# Shaping a nanobody against the ribonuclease VapC

The starting design is a 115-residue nanobody, and its target is the bacterial ribonuclease VapC. Every structure and binding outcome here is computed, and none is measured.

Target sequence: MTAHPTQTGLLDTSTLIQLTRLDAATLPSHPSICTITLAELSVGPLVAGDEPTRAARQAHLQQAEADFDPIPFDAAAARAFGHMAASLRGSGRKPAARAYDALIAAVALAHDLPLYTANPKDFTGIDRLQVRPVLPADSQR

Starting nanobody: QLQLVESGGGLVQAGGSMRLSCAASRNFVFRIVGWHRQAPGKQRELVAKIFVENPEYADSVKGRFTISRDNTKNTVYLQMNSLKVEDTAVYYCAAEKGGSPGLYWGQGTQVTVSS

Co-folded model of the target and the binder:
């Protein structure tokens, strides 16, 4: 074992989009994303209302594709999703409001990774999910 | 393709300071950027790494070395203070993708600390 294990974490899509505007101390030292995040980012350029927005979103997507090897949503993630959904139903809780959030949480569960998010309330009630809130950079900094 | 260019190495007396630079050919803010070193006869070892502005250090350099990033210049720096003879090594800049150990390496820059 190394003296200091790497702090690895899965970023949700909102965290990746805001990355440079967040307090870096709240981010993992070794980030990952999953293919669900790439799916979300892929929509942005195609539905942009003007060329500057389209170009910015396309550049962001290309950077994410160049600088991450994303974790696939595979059979293990699909099984984790099933366990999560059943547990929420059994406790009377509603699933995550957005389908993408639930799929990202399933990847985090399947890989035993903490999930880093600006919206921790979207992930309440999910057994065994380690939710790590990310915070905006403060103007006092 | 990402390309990395190191600079700043050279000869320095023990107790001195030196700053290394790693300039990238494009924005690499999503990359985990690190400095590694290889002393003669030893394995390459991680010295410091940074994701965004969140640094980590090897125990042997904590308090003496500081890694920092200037995203406007696509450059990562290693400030080395209180240098010791055992810091003598070739220092390599590397950038790794999130989710993968795959690394792009620079050519390395020699740092020699004389007693």
């Amino acid at each position: 074992m190394t003296a200091h294990p790497t702090q690895t974490g899965l970023l949700d899509t909102s965290t990746l989009i805001q990355l440079t505007r967040l307090d870096a101390a709240t981010l993992p030292s070794h980030p990952s994303i999953c293919t669900i995040t790439l799916a979300e980012l892929s929509v942005g350029p195609l539905v942009a209302g003007d060329e500057p927005t389209r170009a910015a979103r396309q550049a962001h997507l290309q950077q994410a594709e160049a600088d991450f090897d994303p974790i696939p949503f595979d059979a293990a993630a699909a099984r984790a999703f099933g366990h999560m959904a059943a547990s929420l139903r059994g406790s009377g809780r509603k699933p995550a409001a957005r389908a993408y959030d639930a799929l990202i949480a399933a990847v985090a569960l399947a890989h035993d990774l903490p999930l880093y998010t600006a919206n921790p309330k979207d992930f309440t009630g999910i057994d065994r999910l380690q939710v790590r809130p990310v915070l905006p950079a403060d103007s006092q900094r | 393709q990402l390309q990395l260019v190191e600079s700043g190495g050279g000869l320095v007396q023990a107790g001195g300071s030196m700053r290394l630079s790693c300039a990238a050919s494009r924005n690499f803010v999503f990359r985990i950027v690190g400095w590694h070193r290889q002393a003669p006869g030893k394995q390459r070892e991680l010295v410091a790494k940074i994701f965004v502005e969140n640094p980590e250090y090897a125990d042997s350099v904590k308090g003496r070395f500081t890694i920092s990033r200037d995203n406007t210049k696509n450059t990562v720096y290693l400030q080395m203070n209180s240098l010791k003879v055992e810091d003598t090594a070739v220092y390599y800049c590397a950038a790794e993708k999130g989710g993968s150990p795959g690394l792009y390496w620079g050519q390395g820059t020699q740092v020699t600390v004389s007693s």

Residues are numbered sequentially along each chain, not by an antibody scheme. In the binder's CDR1 loop, Phe30 rests in a largely hydrophobic patch that includes target Leu16, Leu19 and Phe68, while Arg26 and Arg31 form salt bridges with target Asp67. In CDR2, Phe51 and Val52 lean on target Leu19. In CDR3, Gly98 and Gly99 hydrogen-bond to the target, backbone to backbone.

Each variant is compared with its parent, the best design so far.

## 1. Positions 99 and 100

Given leucine in place of Gly99 and glycine in place of Ser100, the model expects greatly diminished binding. In the parent, Gly99 bonds to the backbone of target Pro31, and Ser100 to target Asp69. The variant has no reliable pose, and neither substitution can be blamed alone.

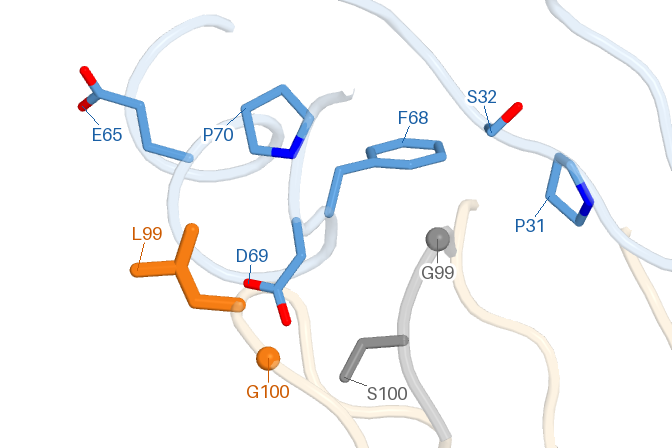
Leu99 and Gly100 overlaid on the parent's pose near target Pro31 and Asp69, with old side chains gray, new ones orange and target residues blue. Only one of the repeated predictions is pictured each time, with dashes for its possible hydrogen bonds; the text goes by what most predictions agree on, which may be fewer bonds.

## 2. Position 96

The binder takes arginine in place of Glu96, and its predicted grip tightens. Both residues only graze target His30, so contacts do not explain the gain, though a positive charge may suit a site containing target Asp67 and Asp69. Arg96 is carried forward.

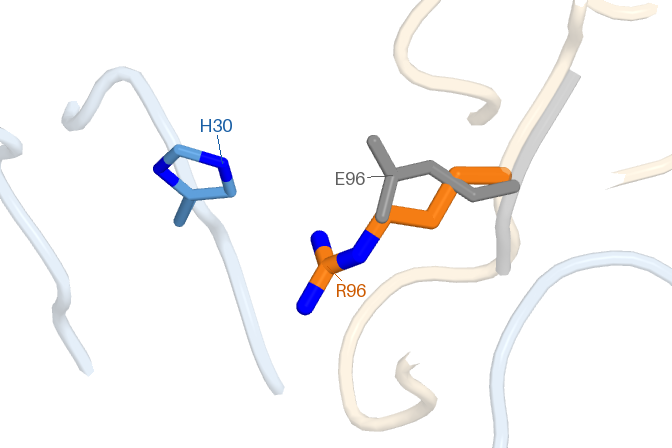
Arginine in place of Glu96, beside target His30.

## 3. Positions 26 and 30

When threonine in place of Arg26 and tyrosine in place of Phe30 are introduced, predicted binding is much weakened. The model cannot place this variant with confidence. Threonine cannot keep the salt bridge to target Asp67, and tyrosine adds a hydroxyl to a ring with mostly nonpolar neighbors. Either could be costly.

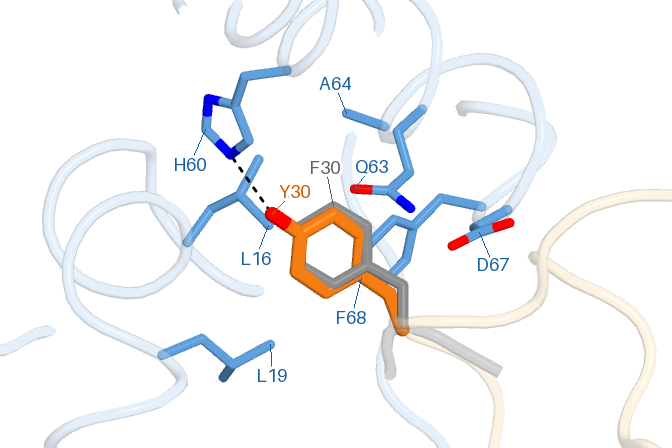
Tyrosine in place of Phe30, with target Leu16, Leu19 and Phe68.

## 4. Positions 26 and 96

With lysine in place of Arg26 and phenylalanine in place of Arg96, modelled binding comes out weaker than the parent's. Neither new residue holds a steady contact, so the salt bridge from position 26 to target Asp67 is lost despite the conserved charge. Binder Gly99 also loses its bond to target Pro31, and new contacts from binder Asn27 and Phe30 apparently do not compensate.

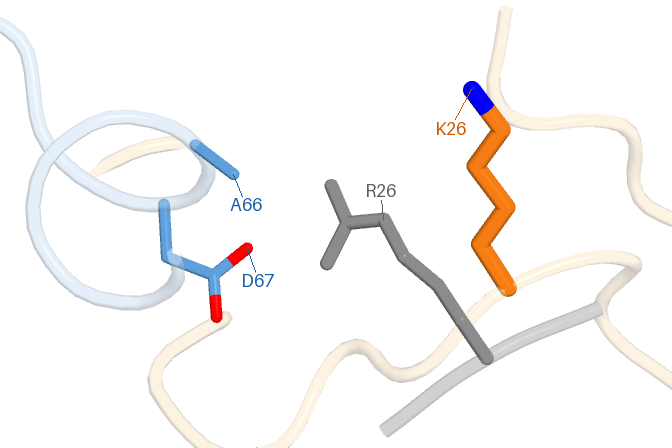
Lysine in place of Arg26, near target Ala66 and Asp67.

## 5. Position 32

Following substitution of lysine in place of Ile32, predicted binding is sharply reduced. Isoleucine lies against target His30 and Pro31, whose rings probably suit a compact nonpolar neighbor better than a long charged one. No dependable pose emerges.

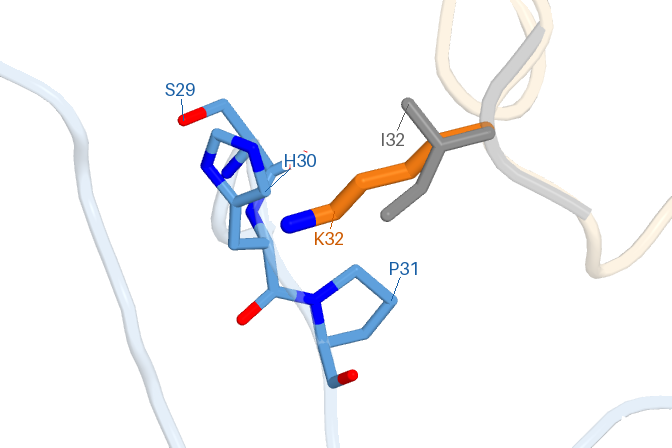
Lysine in place of Ile32, overlaid on the parent's pose by target His30 and Pro31.

## 6. Position 30

Given arginine in place of Phe30, the model expects far poorer binding. The parent's ring touches target Leu16, Leu19, Gln63, Ala64, Asp67 and Phe68. Burying a charge there is probably expensive, and the variant finds no convincing fit.

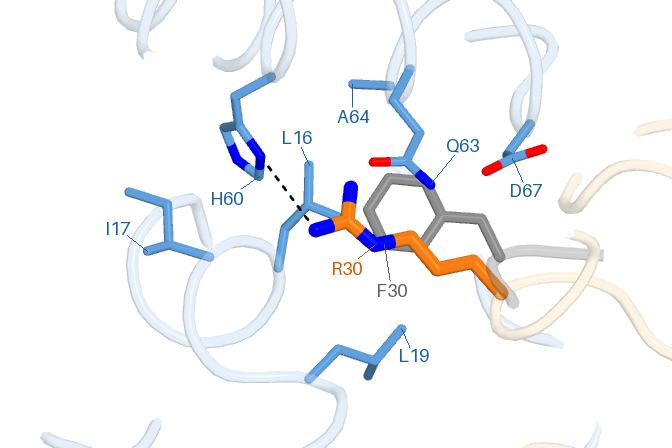
Arginine in place of Phe30, with target Leu16, Leu19 and Ala64.

## 7. Positions 51 and 98

The binder takes glycine in place of Phe51 and arginine in place of Gly98, and its predicted grip loosens greatly. One substitution removes a ring that covers target Leu19, Leu27 and Pro31. The other adds bulk where the backbone bonds to target Asp67 and Asp69. The pose is uncertain, and the two effects cannot be separated.

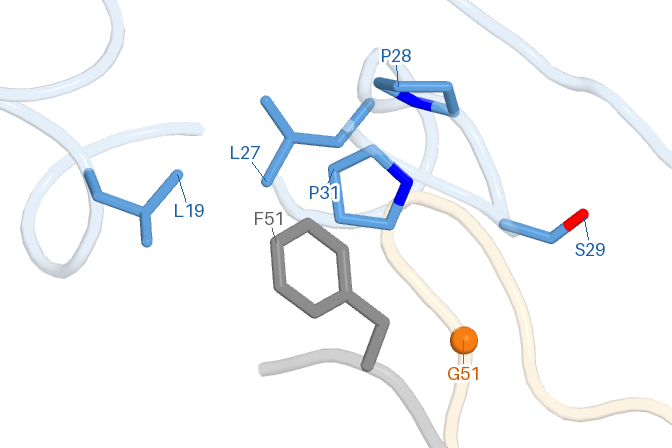
Glycine in place of Phe51, overlaid on the parent's pose by target Leu19, Leu27 and Pro31.

## 8. Position 54

When lysine is introduced in place of Asn54, predicted binding improves. Asparagine touches target Ala24 and hydrogen-bonds to its backbone. Lysine still touches that alanine but bonds to the backbone of target Leu27, perhaps helped by its longer reach. Lys54 joins Arg96 in the parent.

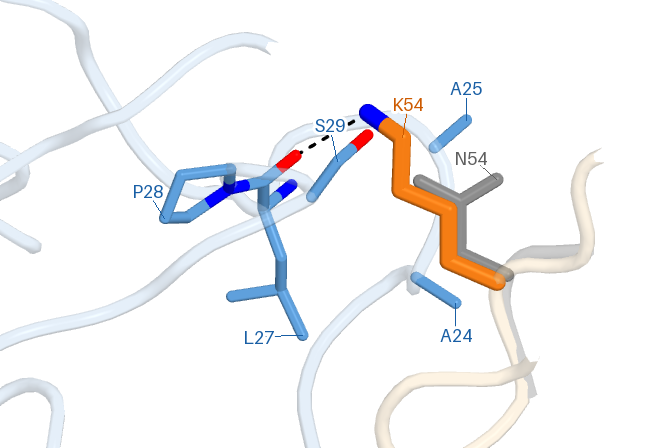
Lysine in place of Asn54, beside target Ala24 and Leu27.

## 9. Positions 31 and 52

With asparagine in place of Arg31 and methionine in place of Val52, modelled binding comes out about equal to the parent's. Asparagine trades the salt bridge with target Asp67 for hydrogen bonds, while methionine keeps valine's contacts and adds target Thr20. The substitutions may be neutral or may offset each other, and neither is kept.

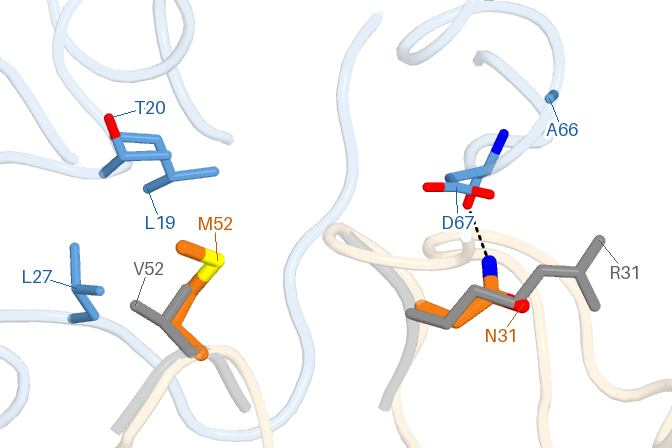
Met52 and Asn31 in place of valine and arginine, near target Leu19, Thr20 and Asp67.

## 10. Position 98

Following substitution of leucine in place of Gly98, predicted binding falls steeply. Glycine bonds to the backbones of target Asp67 and Asp69, a close approach that probably leaves no room for a large side chain. The variant's placement is unreliable.

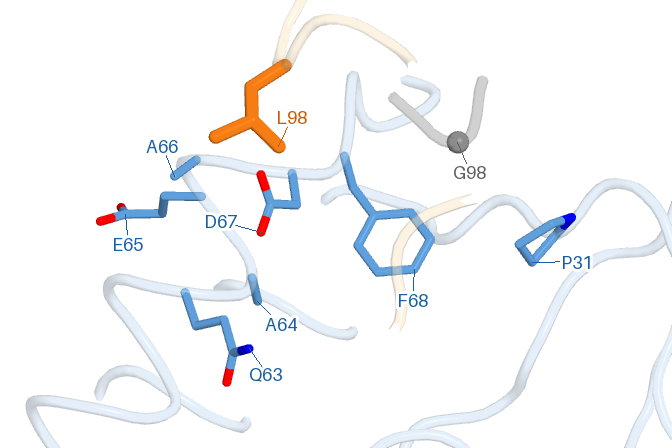
Leucine in place of Gly98, overlaid on the parent's pose by target Asp67 and Phe68.

## 11. Position 54

Given tyrosine in place of Lys54, the model expects much weaker binding and settles on no clear pose. Lysine and asparagine both donate hydrogen bonds to the target backbone here, and a rigid ring may be unable to aim its hydroxyl the same way.

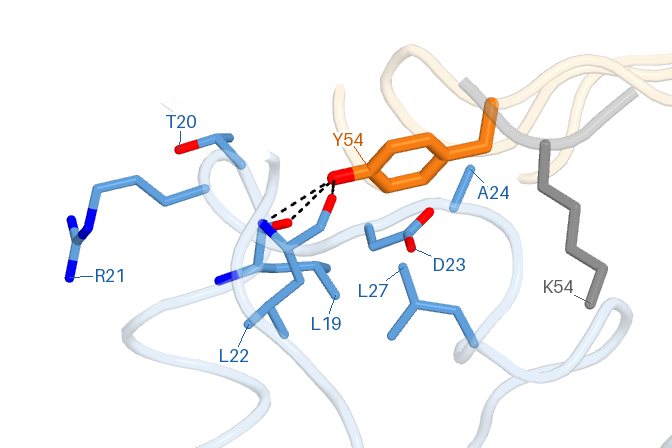
Tyrosine in place of Lys54, with target Leu22, Ala24 and Leu27.

## 12. Positions 29 and 31

The binder takes arginine in place of Val29 and glycine in place of Arg31, and its predicted grip tightens. Where valine only skims the surface, Arg29 lies against target Gln63 and bonds through its backbone to target Asp67. Gly31 gives up the salt bridge to that aspartate.

Nearby, binder Arg26, Asn27 and Phe28 gain contacts with target Ala66, Gln63 and Asp67, respectively, although binder Val52 loses target Leu27. This suggests that CDR1 settles into a better arrangement. Both substitutions are carried forward, and the credit belongs to the pair.

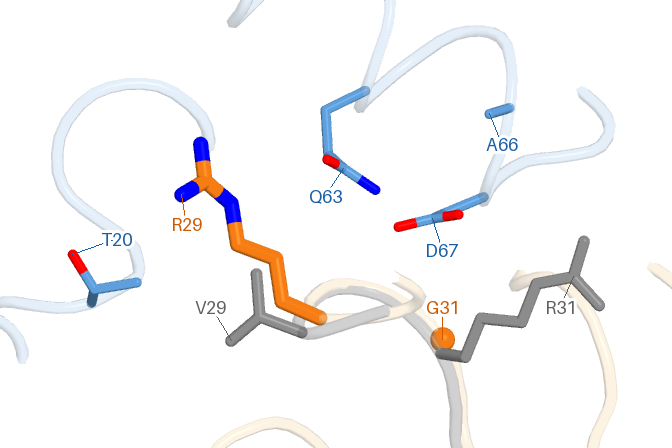
Arg29 and Gly31 in place of valine and arginine, near target Gln63 and Asp67.

## 13. Position 97

When histidine is introduced in place of Lys97, predicted binding is greatly weakened, leaving no trustworthy pose. Lysine runs along target Asp67 and Phe68. Histidine, shorter and mostly neutral, probably matches that partly acidic surface less well.

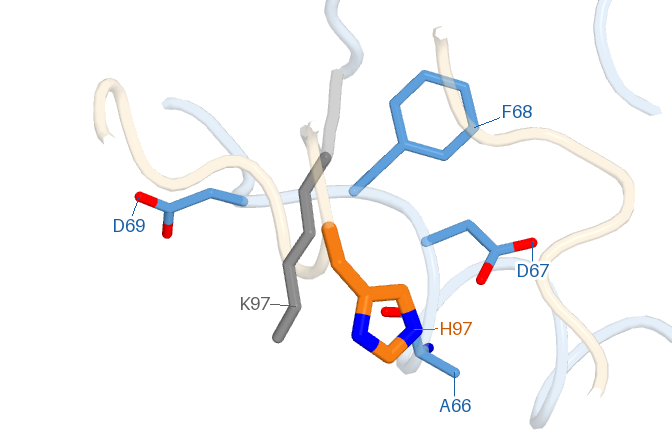
Histidine in place of Lys97, overlaid on the parent's pose by target Asp67, Phe68 and Asp69.

## 14. Position 31

With lysine in place of Gly31, modelled binding comes out far weaker. Lysine restores a salt bridge to target Asp67, but binder Phe28 and Arg29 lose their contacts with that residue, and binder Asn27 loses a hydrogen bond to target Gln63. The ion pair seems to be worth less than the loop arrangement it disturbs.

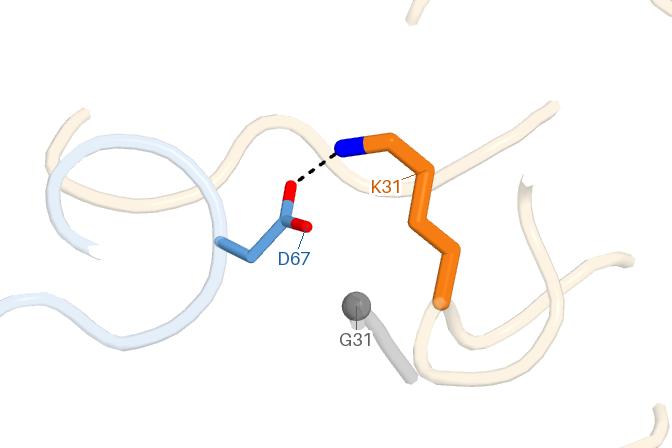
Lysine in place of Gly31, beside target Asp67.

## 15. Position 96

Following substitution of phenylalanine in place of Arg96, predicted binding is sharply reduced. In this parent, arginine rests against target His30 and hydrogen-bonds to it. Phenylalanine makes no lasting contact, and binder Asn27 loses a bond to target Gln63. Arginine's polar, charged tip probably matters here.

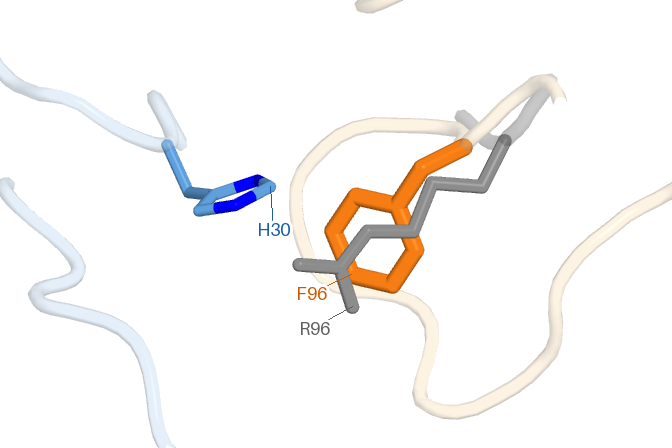
Phenylalanine in place of Arg96, near target His30.

## 16. Position 98

Given tryptophan in place of Gly98, the model expects greatly diminished binding. The nanobody adopts a different pose, with tryptophan in the patch around target Leu16, Leu19 and Phe68 that binder Phe30 fills in the parent. Its contacts are extensive, but they come at the cost of glycine's backbone bonds.

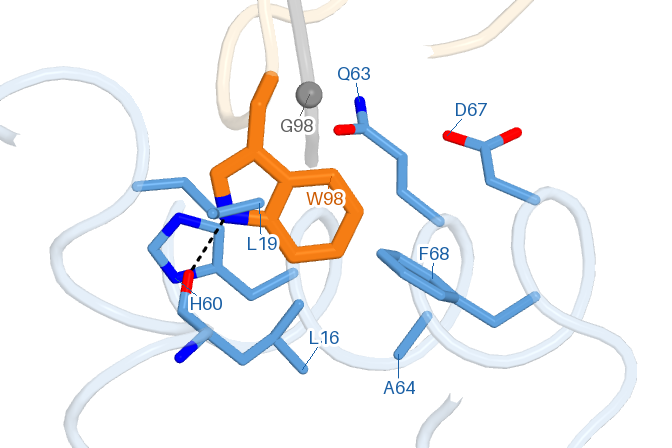
Tryptophan in place of Gly98 near target Leu16, Leu19 and Phe68, with the parent overlaid on the new pose.

## 17. Positions 54 and 96

The binder takes asparagine in place of Lys54 and serine in place of Arg96, and its predicted grip loosens. Asparagine still bonds to the target backbone but lacks the packing that lysine now makes along target Leu27, Pro28 and Ser29. Serine loses hold of target His30. Both losses may contribute.

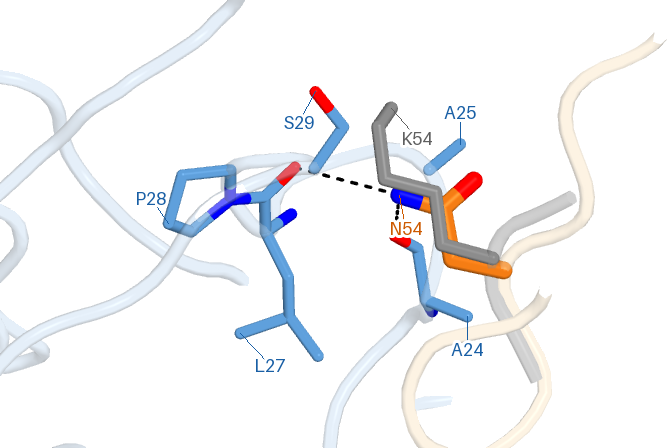
Asparagine in place of Lys54, with target Ala24, Leu27 and Pro28.

## 18. Position 56

When aspartate is introduced in place of Glu56, predicted binding is essentially unchanged. The shorter acid loses the hydrogen bond to target Ser29, and binder Lys54 loses one to target Ala25, suggesting that neither bond is critical. The parent stays.

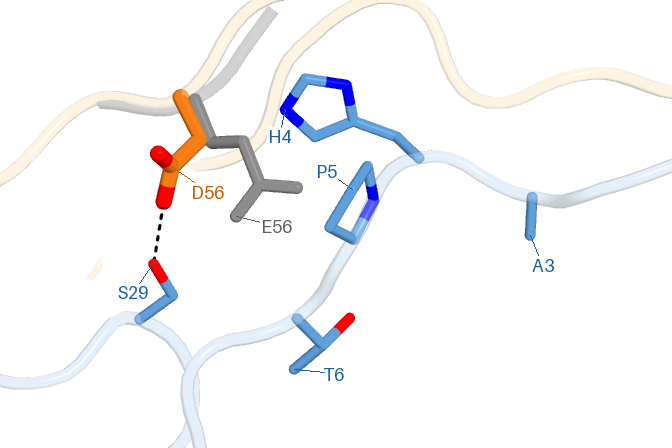
Aspartate in place of Glu56, near target His4 and Ser29.

## The best design

Variant 12 is the best overall, carrying Arg29, Gly31, Lys54 and Arg96. It is predicted to bind far better than the start, and its interface is modelled with confidence.

Final sequence: QLQLVESGGGLVQAGGSMRLSCAASRNFRFGIVGWHRQAPGKQRELVAKIFVEKPEYADSVKGRFTISRDNTKNTVYLQMNSLKVEDTAVYYCAARKGGSPGLYWGQGTQVTVSS

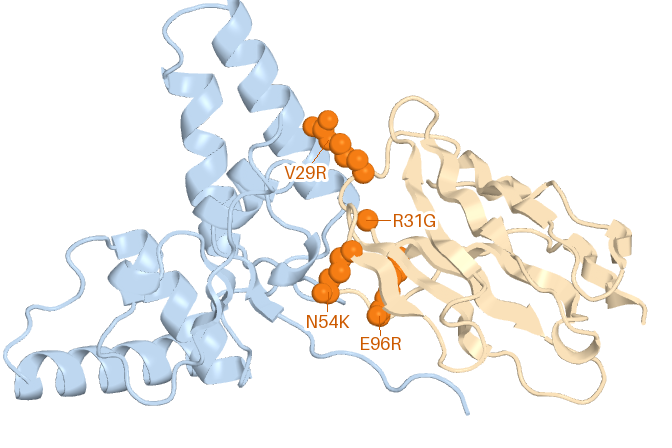
The final complex, with the target pale blue, the binder pale orange and the side chains that differ from the start as orange spheres.

## What VapC wants from a binder

The predictions favor a nonpolar core: binder Phe30 in the patch around target Leu16, Leu19 and Phe68, with binder Ile32 and Phe51 against target Pro31. They also favor glycine at binder position 98, and possibly 99, where the two backbones meet.

Around that core, they prefer long, positively charged binder side chains: Lys54 along target Ala24 to Ser29, Arg96 at target His30, and Lys97 beside target Asp67 and Phe68. CDR1 does best with Arg29 and Gly31 together, while its Arg26 keeps a salt bridge to target Asp67. Binder position 56 accepts either acid.

The predictions argue against positive charge at binder positions 30 and 32, bulk at 98, and the rings tried at 54, 96 and 97. They also disfavor lysine at 31, whose salt bridge comes at the expense of neighboring contacts.